# A nanobody against a bacterial DUF3892 domain protein

A phenylalanine lay on a strand at this site, flanked by another phenylalanine, an arginine and a proline-bearing loop. The target was a bacterial DUF3892 domain-containing protein, and the binder a nanobody. All structures and outcomes came from computer prediction, with no assay behind them.

Target: MISRHQIFCINKSQRANPHERILSIGGFNSDGSRWKLSQQEAIKGIESGKWEFYVSNGGTRVDVIIATSIYDNKYIKTVPDGLYPDNLLSLPECPD

Starting nanobody: EVQLVESGGGLVQAGGSLRLSCVASGIGANIDFMAWYRQPPGNERDWVATIFYDLTLYADSVKGRFTVSRDNAKNTLYLQMNSLEPEDTATYYCWDYRKGIWGQGTLVTVSS

Predicted structure:
């Protein structure tokens, strides 16, 4: 059974390339507690079929997928539905 | 040291409304990342709502009836409770995710 999780926040590095900035993602469980995953952990969970992720945009869920850079590095992004790669990067910072 | 103080609890008839407040005070007090929980008599604390900057989340049992808001100038978190039901009877707590602290709680009793 694949678990679906909403991403509410991210942590970013100082990299210039927007898609390489994501270090980690975070959200909330149904009991109000927090979860947080590194990008690498999120990718492994998606690839193994353990997890799916989405962001909420105006009440609409936008799925998160794995993409590959021109340097063959994996990263996560929102599904292209117009210019929505910015929806992950527009999320607030996860607090420590 | 940050402290959280809830207020606004009381006795209300079913169908009524109450507005709870949670005032955060002390050096480093911040209300951007907060939650409301409630503890019914003899039960564990249940999550009610979370506010995370401009994002809000609600437990299914309170969606459409309860609204979280805040006043940054007063460092005050609010919980507007409408259409109250007897099962909403509980001590309500605010929770600061960053500091990991609870307020003292404020009792809400909803009578039929």

Numbering is sequential along each chain. Each round mutated the best nanobody so far, the template, and was compared with it.

1. F52W enlarged a CDR2 residue that lay against the target's Phe8, Cys9, Phe28, Pro92 and Pro95. For this mutation, the model expected binding to fall sharply. It found no reliable placement for the binder, perhaps because an indole was too bulky for so enclosed a spot.

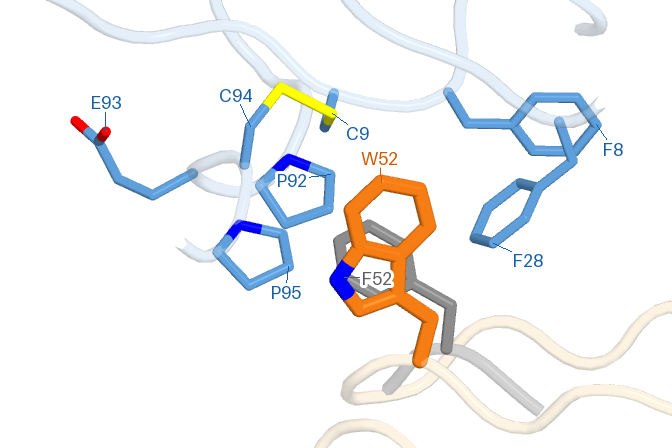
F52W near target Phe8, Phe28 and Pro95, with the old side chain gray, the new one orange and target residues blue. Throughout, dashed lines are the polar contacts of just the one model drawn; a bond that most other predictions lack is treated as absent in the text.

2. F52V put a small, branched side chain in place of the same ring. The short version: likely better binding, and a new template. Val52 kept only the target's Phe8 and Phe28. The binder's Phe33 picked up Cys9 and left Arg34, while its Leu57 left Phe28. Less bulk probably let the surfaces settle together more comfortably.

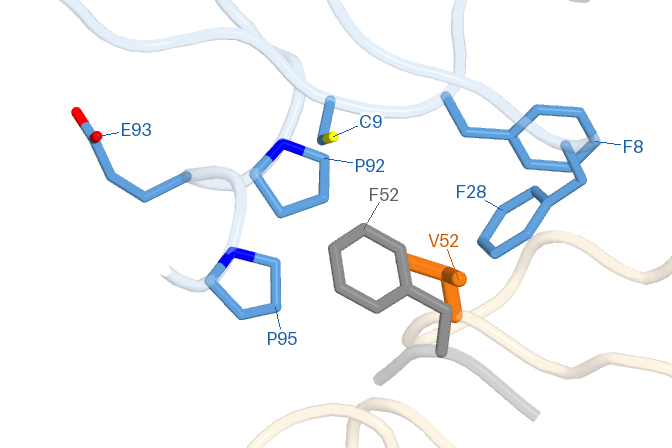
F52V near target Phe8, Cys9 and Phe28.

3. V52R+L57T+Y97F changed Val52, on the target's Phe8 and Phe28; Leu57, on Phe8; and CDR3's Tyr97, which touched Phe28 and Arg34 and hydrogen-bonded to the Gly32 backbone. Predicted binding strength seemed far lower than the template's. No dependable complex emerged. Burying a charge against aromatic rings could have been costly, but no single mutation could be blamed.

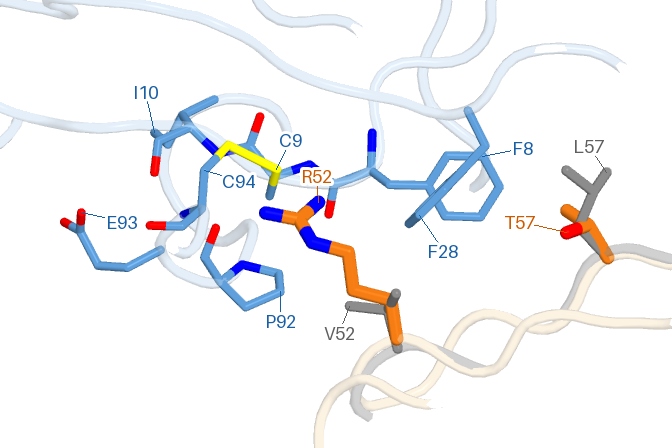
V52R and L57T laid onto the earlier pose, near target Phe8 and Phe28.

4. Y53S trimmed a CDR2 tyrosine resting on the target's Pro92. Following this mutation, the binder was expected to hold the target more tightly, and it became the template. Ser53 only grazed Pro92, but the binder's Leu57 regained Phe28 and its Arg98 hydrogen-bonded to the Glu93 backbone. Removing the ring may have allowed a closer approach.

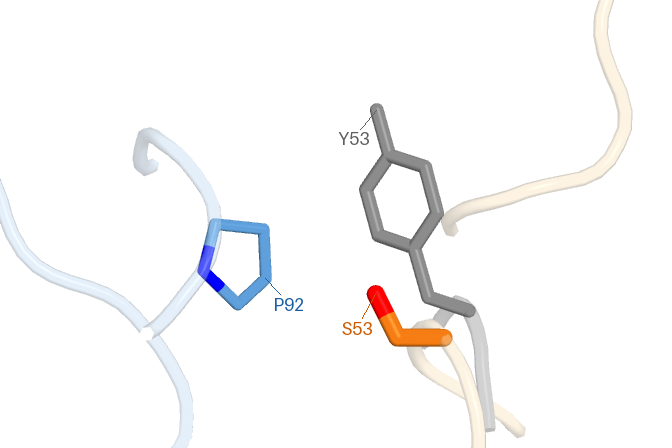
Y53S beside target Pro92.

5. F33L+T50I+V52I altered CDR1's Phe33, on the target's Cys9, Phe28 and Pro95, along with Thr50, on Phe28, and Val52, on Phe8 and Phe28. The model expected binding to drop steeply and could not place the variant with confidence. Reshaping these neighbours together may have spoiled the fit around Phe28, although all stayed or became hydrophobic.

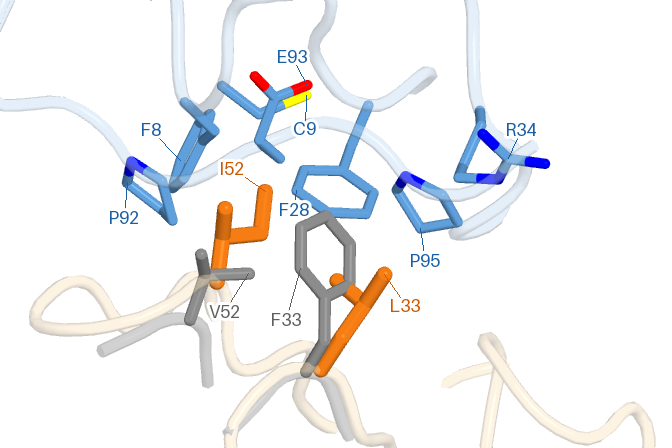
F33L and V52I laid onto the earlier pose, near target Phe8, Phe28 and Pro95.

6. T50L alone replaced the small polar CDR2 residue touching the target's Phe28. In short, much weaker binding was predicted. Leu50 reached both Phe8 and Phe28, while the binder's Leu57 lost Phe28. The leucines may have competed for space, though the contacts hardly explained so large a drop.

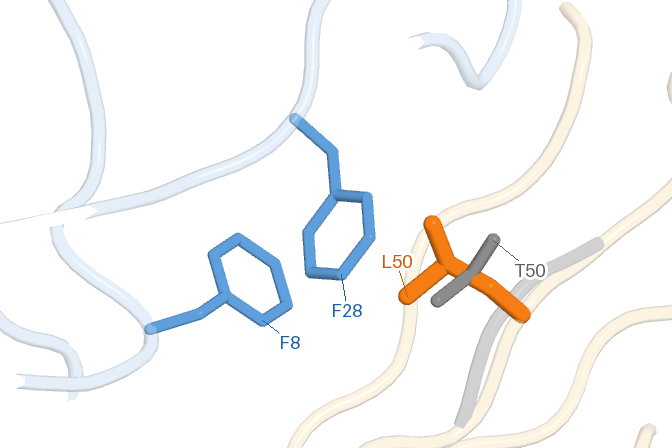
T50L beside target Phe8 and Phe28.

7. Y97F removed the hydroxyl from the ring that lay on the target's Phe28 and Arg34, in a residue hydrogen-bonded to Gly32. Computed binding strength came out far below the template's, with no trustworthy pose. This particular template may have depended on that hydrogen bond.

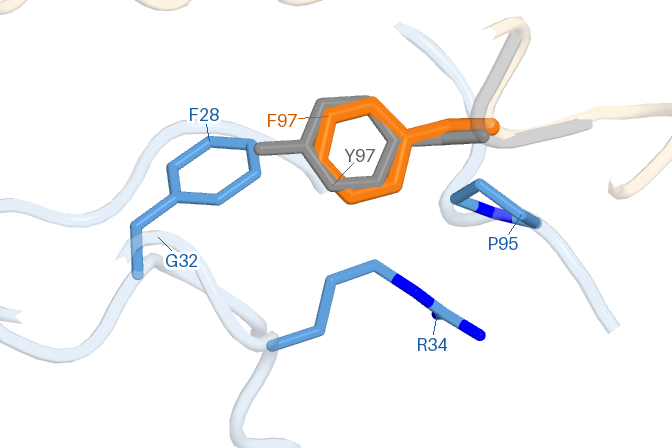
Y97F laid onto the earlier pose, near target Phe28, Gly32 and Arg34.

8. L55H+L57D+Y97N put polar residues at Leu55, on the target's Phe8; Leu57, on Phe8 and Phe28; and Tyr97, on Phe28, Arg34 and Gly32. Afterwards, the binder was predicted to bind far less tightly, and its position was unresolved. Stripping hydrophobic cover from both target phenylalanines was a plausible cause, though the mutations' shares were unknown.

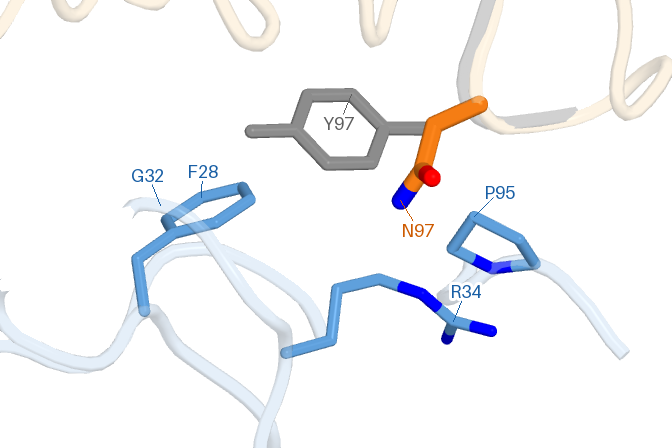
Y97N laid onto the earlier pose, near target Phe28, Gly32 and Arg34.

9. F33H+S53W+L55Y changed Phe33, on the target's Cys9, Phe28 and Pro95; Ser53, brushing Pro92; and Leu55, on Phe8. For this set, the model expected a large fall in binding and offered no convincing complex. A more polar ring at 33, added bulk in CDR2, or both could have been responsible.

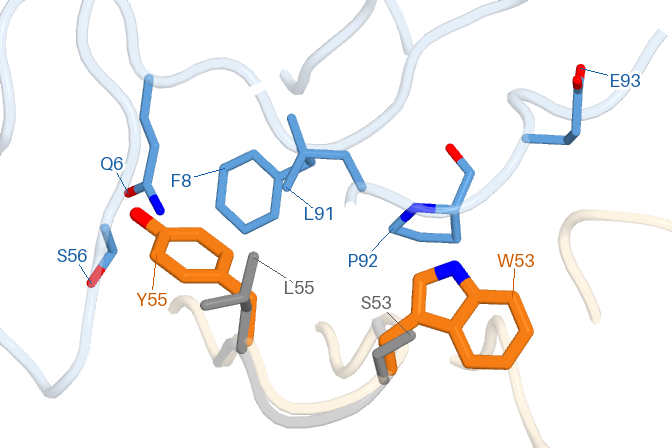
L55Y and S53W laid onto the earlier pose, near target Phe8 and Pro92.

10. T50L+L57M+G100K changed Thr50, on the target's Phe28; Leu57, on Phe8 and Phe28; and CDR3's Gly100, which had no steady contact. The upshot was likely better binding, and all three mutations entered the template. Leu50 and Met57 each touched both phenylalanines, Lys100 skimmed the target's Asp96, and the binder's Tyr37 lost a hydrogen bond to the Gly32 backbone. Flexible methionine may have accommodated the leucine that fared badly in round 6, but its contribution was not separated from the lysine's.

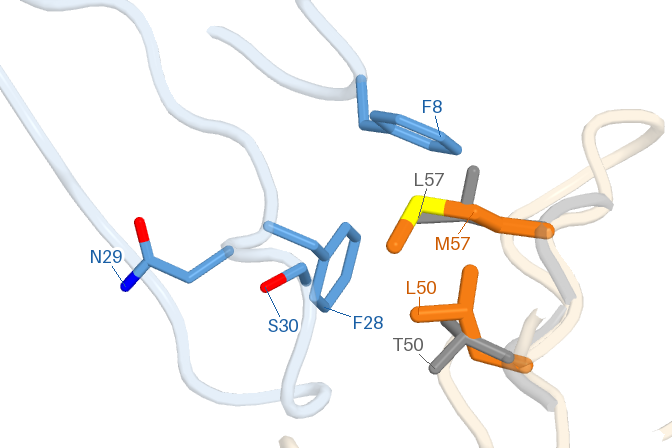
L57M and T50L near target Phe8, Phe28 and Ser30.

11. F33R swapped the ring on the target's Cys9, Phe28 and Pro95 for a long, charged side chain. Modelled binding strength was far lower than the template's, and no firm pose appeared. Arginine probably suited this nonpolar patch poorly, especially with the target's Arg34 nearby.

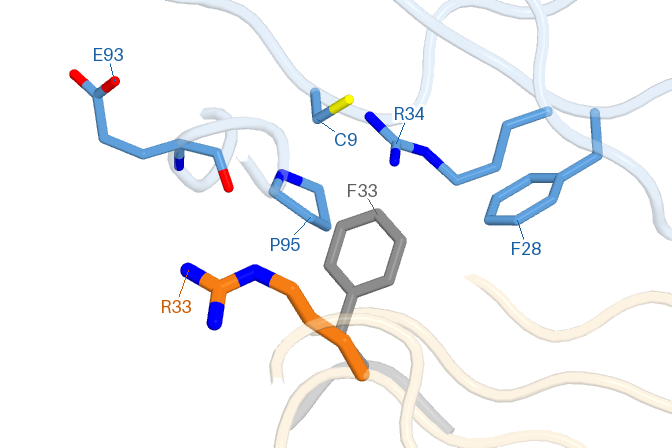
F33R laid onto the earlier pose, near target Phe28, Arg34 and Pro95.

12. Y97R replaced the tyrosine that met the target's Phe28, Arg34 and Gly32. With it, the binder was expected to bind much less tightly. The model could not settle on a complex, plausibly because the ring was gone and a positive charge faced Arg34.

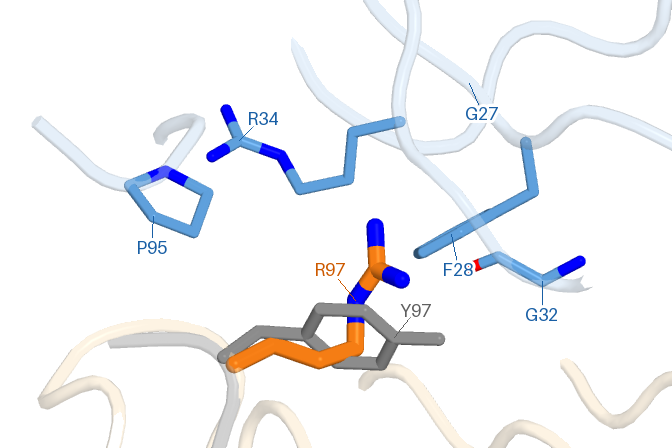
Y97R laid onto the earlier pose, near target Phe28, Gly32 and Arg34.

13. Y97L tried an aliphatic side chain in place of that tyrosine on the target's Phe28 and Arg34. The model expected binding to fall a long way and left the placement uncertain. Hydrophobicity alone apparently could not substitute for a flat ring.

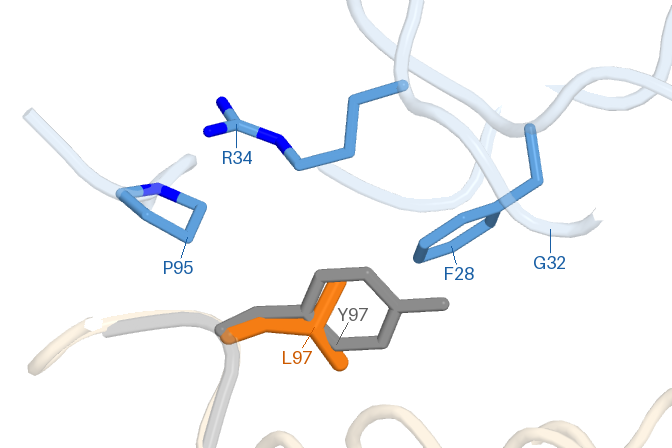
Y97L laid onto the earlier pose, near target Phe28, Gly32 and Arg34.

14. Y97G removed the side chain altogether from beside the target's Phe28, Gly32 and Arg34. Put briefly, far worse binding was likely. No credible pose remained; glycine presumably left a gap and may have loosened CDR3.

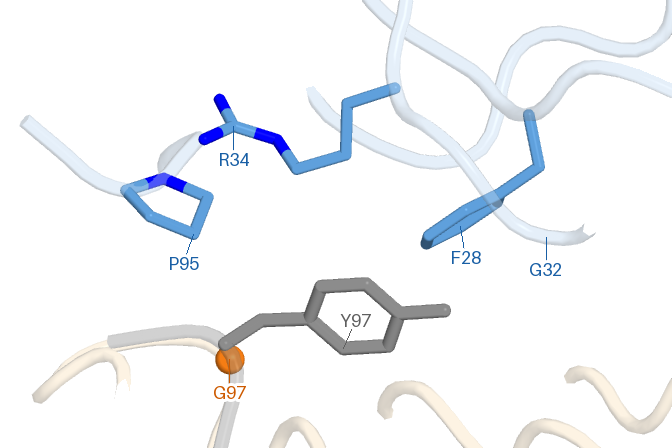
Y97G laid onto the earlier pose, near target Phe28, Gly32 and Arg34.

15. Y97F returned, now on the round 10 template, where Tyr97 still touched the target's Phe28 and Arg34 and bonded to Gly32. Predicted binding strength seemed about level with the template's, so tyrosine stayed. Phe97 lost the hydrogen bond, kept Phe28 and Arg34, and added Pro95, while the target's Ser30 passed from the binder's Trp47 to Met57. Unlike in round 7, the ring apparently sufficed, perhaps because the rest of the interface now fitted better.

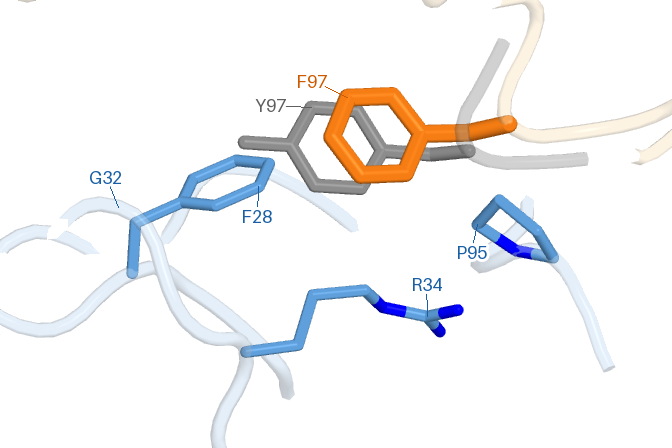
Y97F near target Phe28, Arg34 and Pro95.

16. F33Y added a hydroxyl to the ring lying on the target's Cys9, Phe28 and Pro95. Following this mutation, the binder was predicted to bind less tightly. Tyr33 kept Phe28 and Pro95 but lost Cys9, and the binder's Lys100 came close to the like-charged Arg34. The hydroxyl may have nudged the ring out of a snug nonpolar seat.

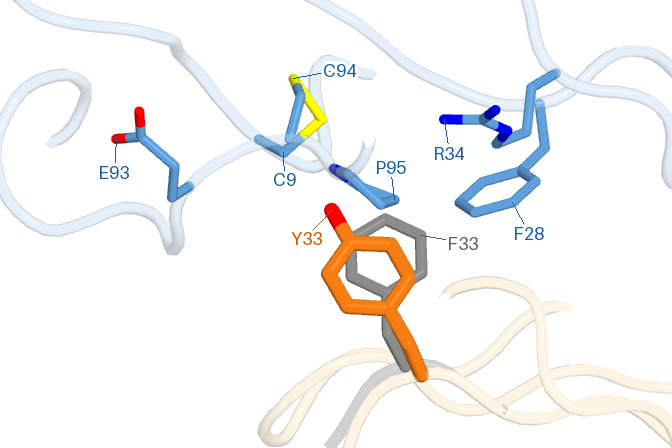
F33Y near target Cys9, Phe28 and Pro95.

17. K100R exchanged the lysine that just reached the target's Asp96 for another positive residue. The model expected binding to hold roughly steady, and lysine was retained. Arg100 hydrogen-bonded to the Asp96 backbone but sat near the target's Arg34, so attraction and repulsion may have cancelled.

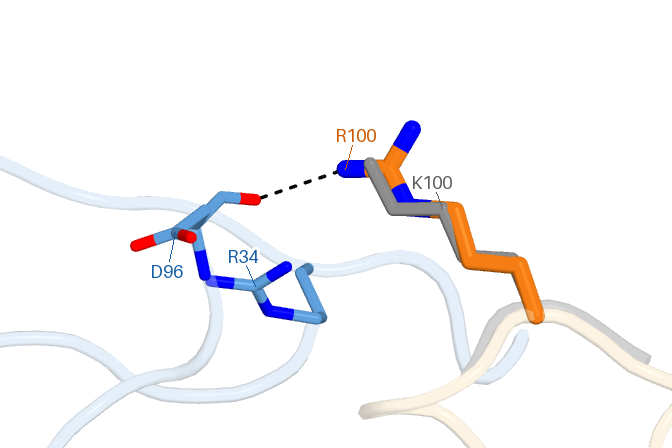
K100R near target Arg34 and Asp96.

The best design was the round 10 template, T50L+F52V+Y53S+L57M+G100K, with a confidently modelled interface and far better predicted binding than the start.

Final nanobody: EVQLVESGGGLVQAGGSLRLSCVASGIGANIDFMAWYRQPPGNERDWVALIVSDLTMYADSVKGRFTVSRDNAKNTLYLQMNSLEPEDTATYYCWDYRKKIWGQGTLVTVSS

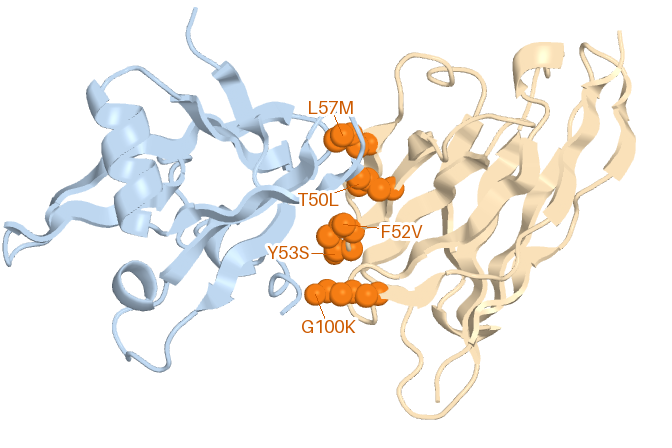
The final complex, with the target pale blue, the binder pale orange and side chains that differ from the start as orange spheres.

The predictions favored a binder that covers the target's Phe8 and Phe28 with well-fitted nonpolar side chains. In CDR2, that meant a compact valine at 52, leucine at 55, and leucine at 50 in the company of Met57 and Lys100. A small serine at 53 was preferred beside the target's Pro92. Two binder rings completed the core: phenylalanine at 33, against the target's Cys9, Phe28 and Pro95, and an aromatic at 97, against Phe28 and Arg34, where tyrosine was the safer choice across templates.

At the rim, the binder's framework Trp47 covered target residues Ser30 to Gly32, its Arg98 reached Glu93 and Pro95, and position 100 accepted lysine or arginine. The predictions disfavored large rings at 52, a hydroxyl or positive charge at 33, and non-aromatic residues at 97. They also favored judging mutations in context, since T50L and Y97F each fared differently as the surrounding residues changed.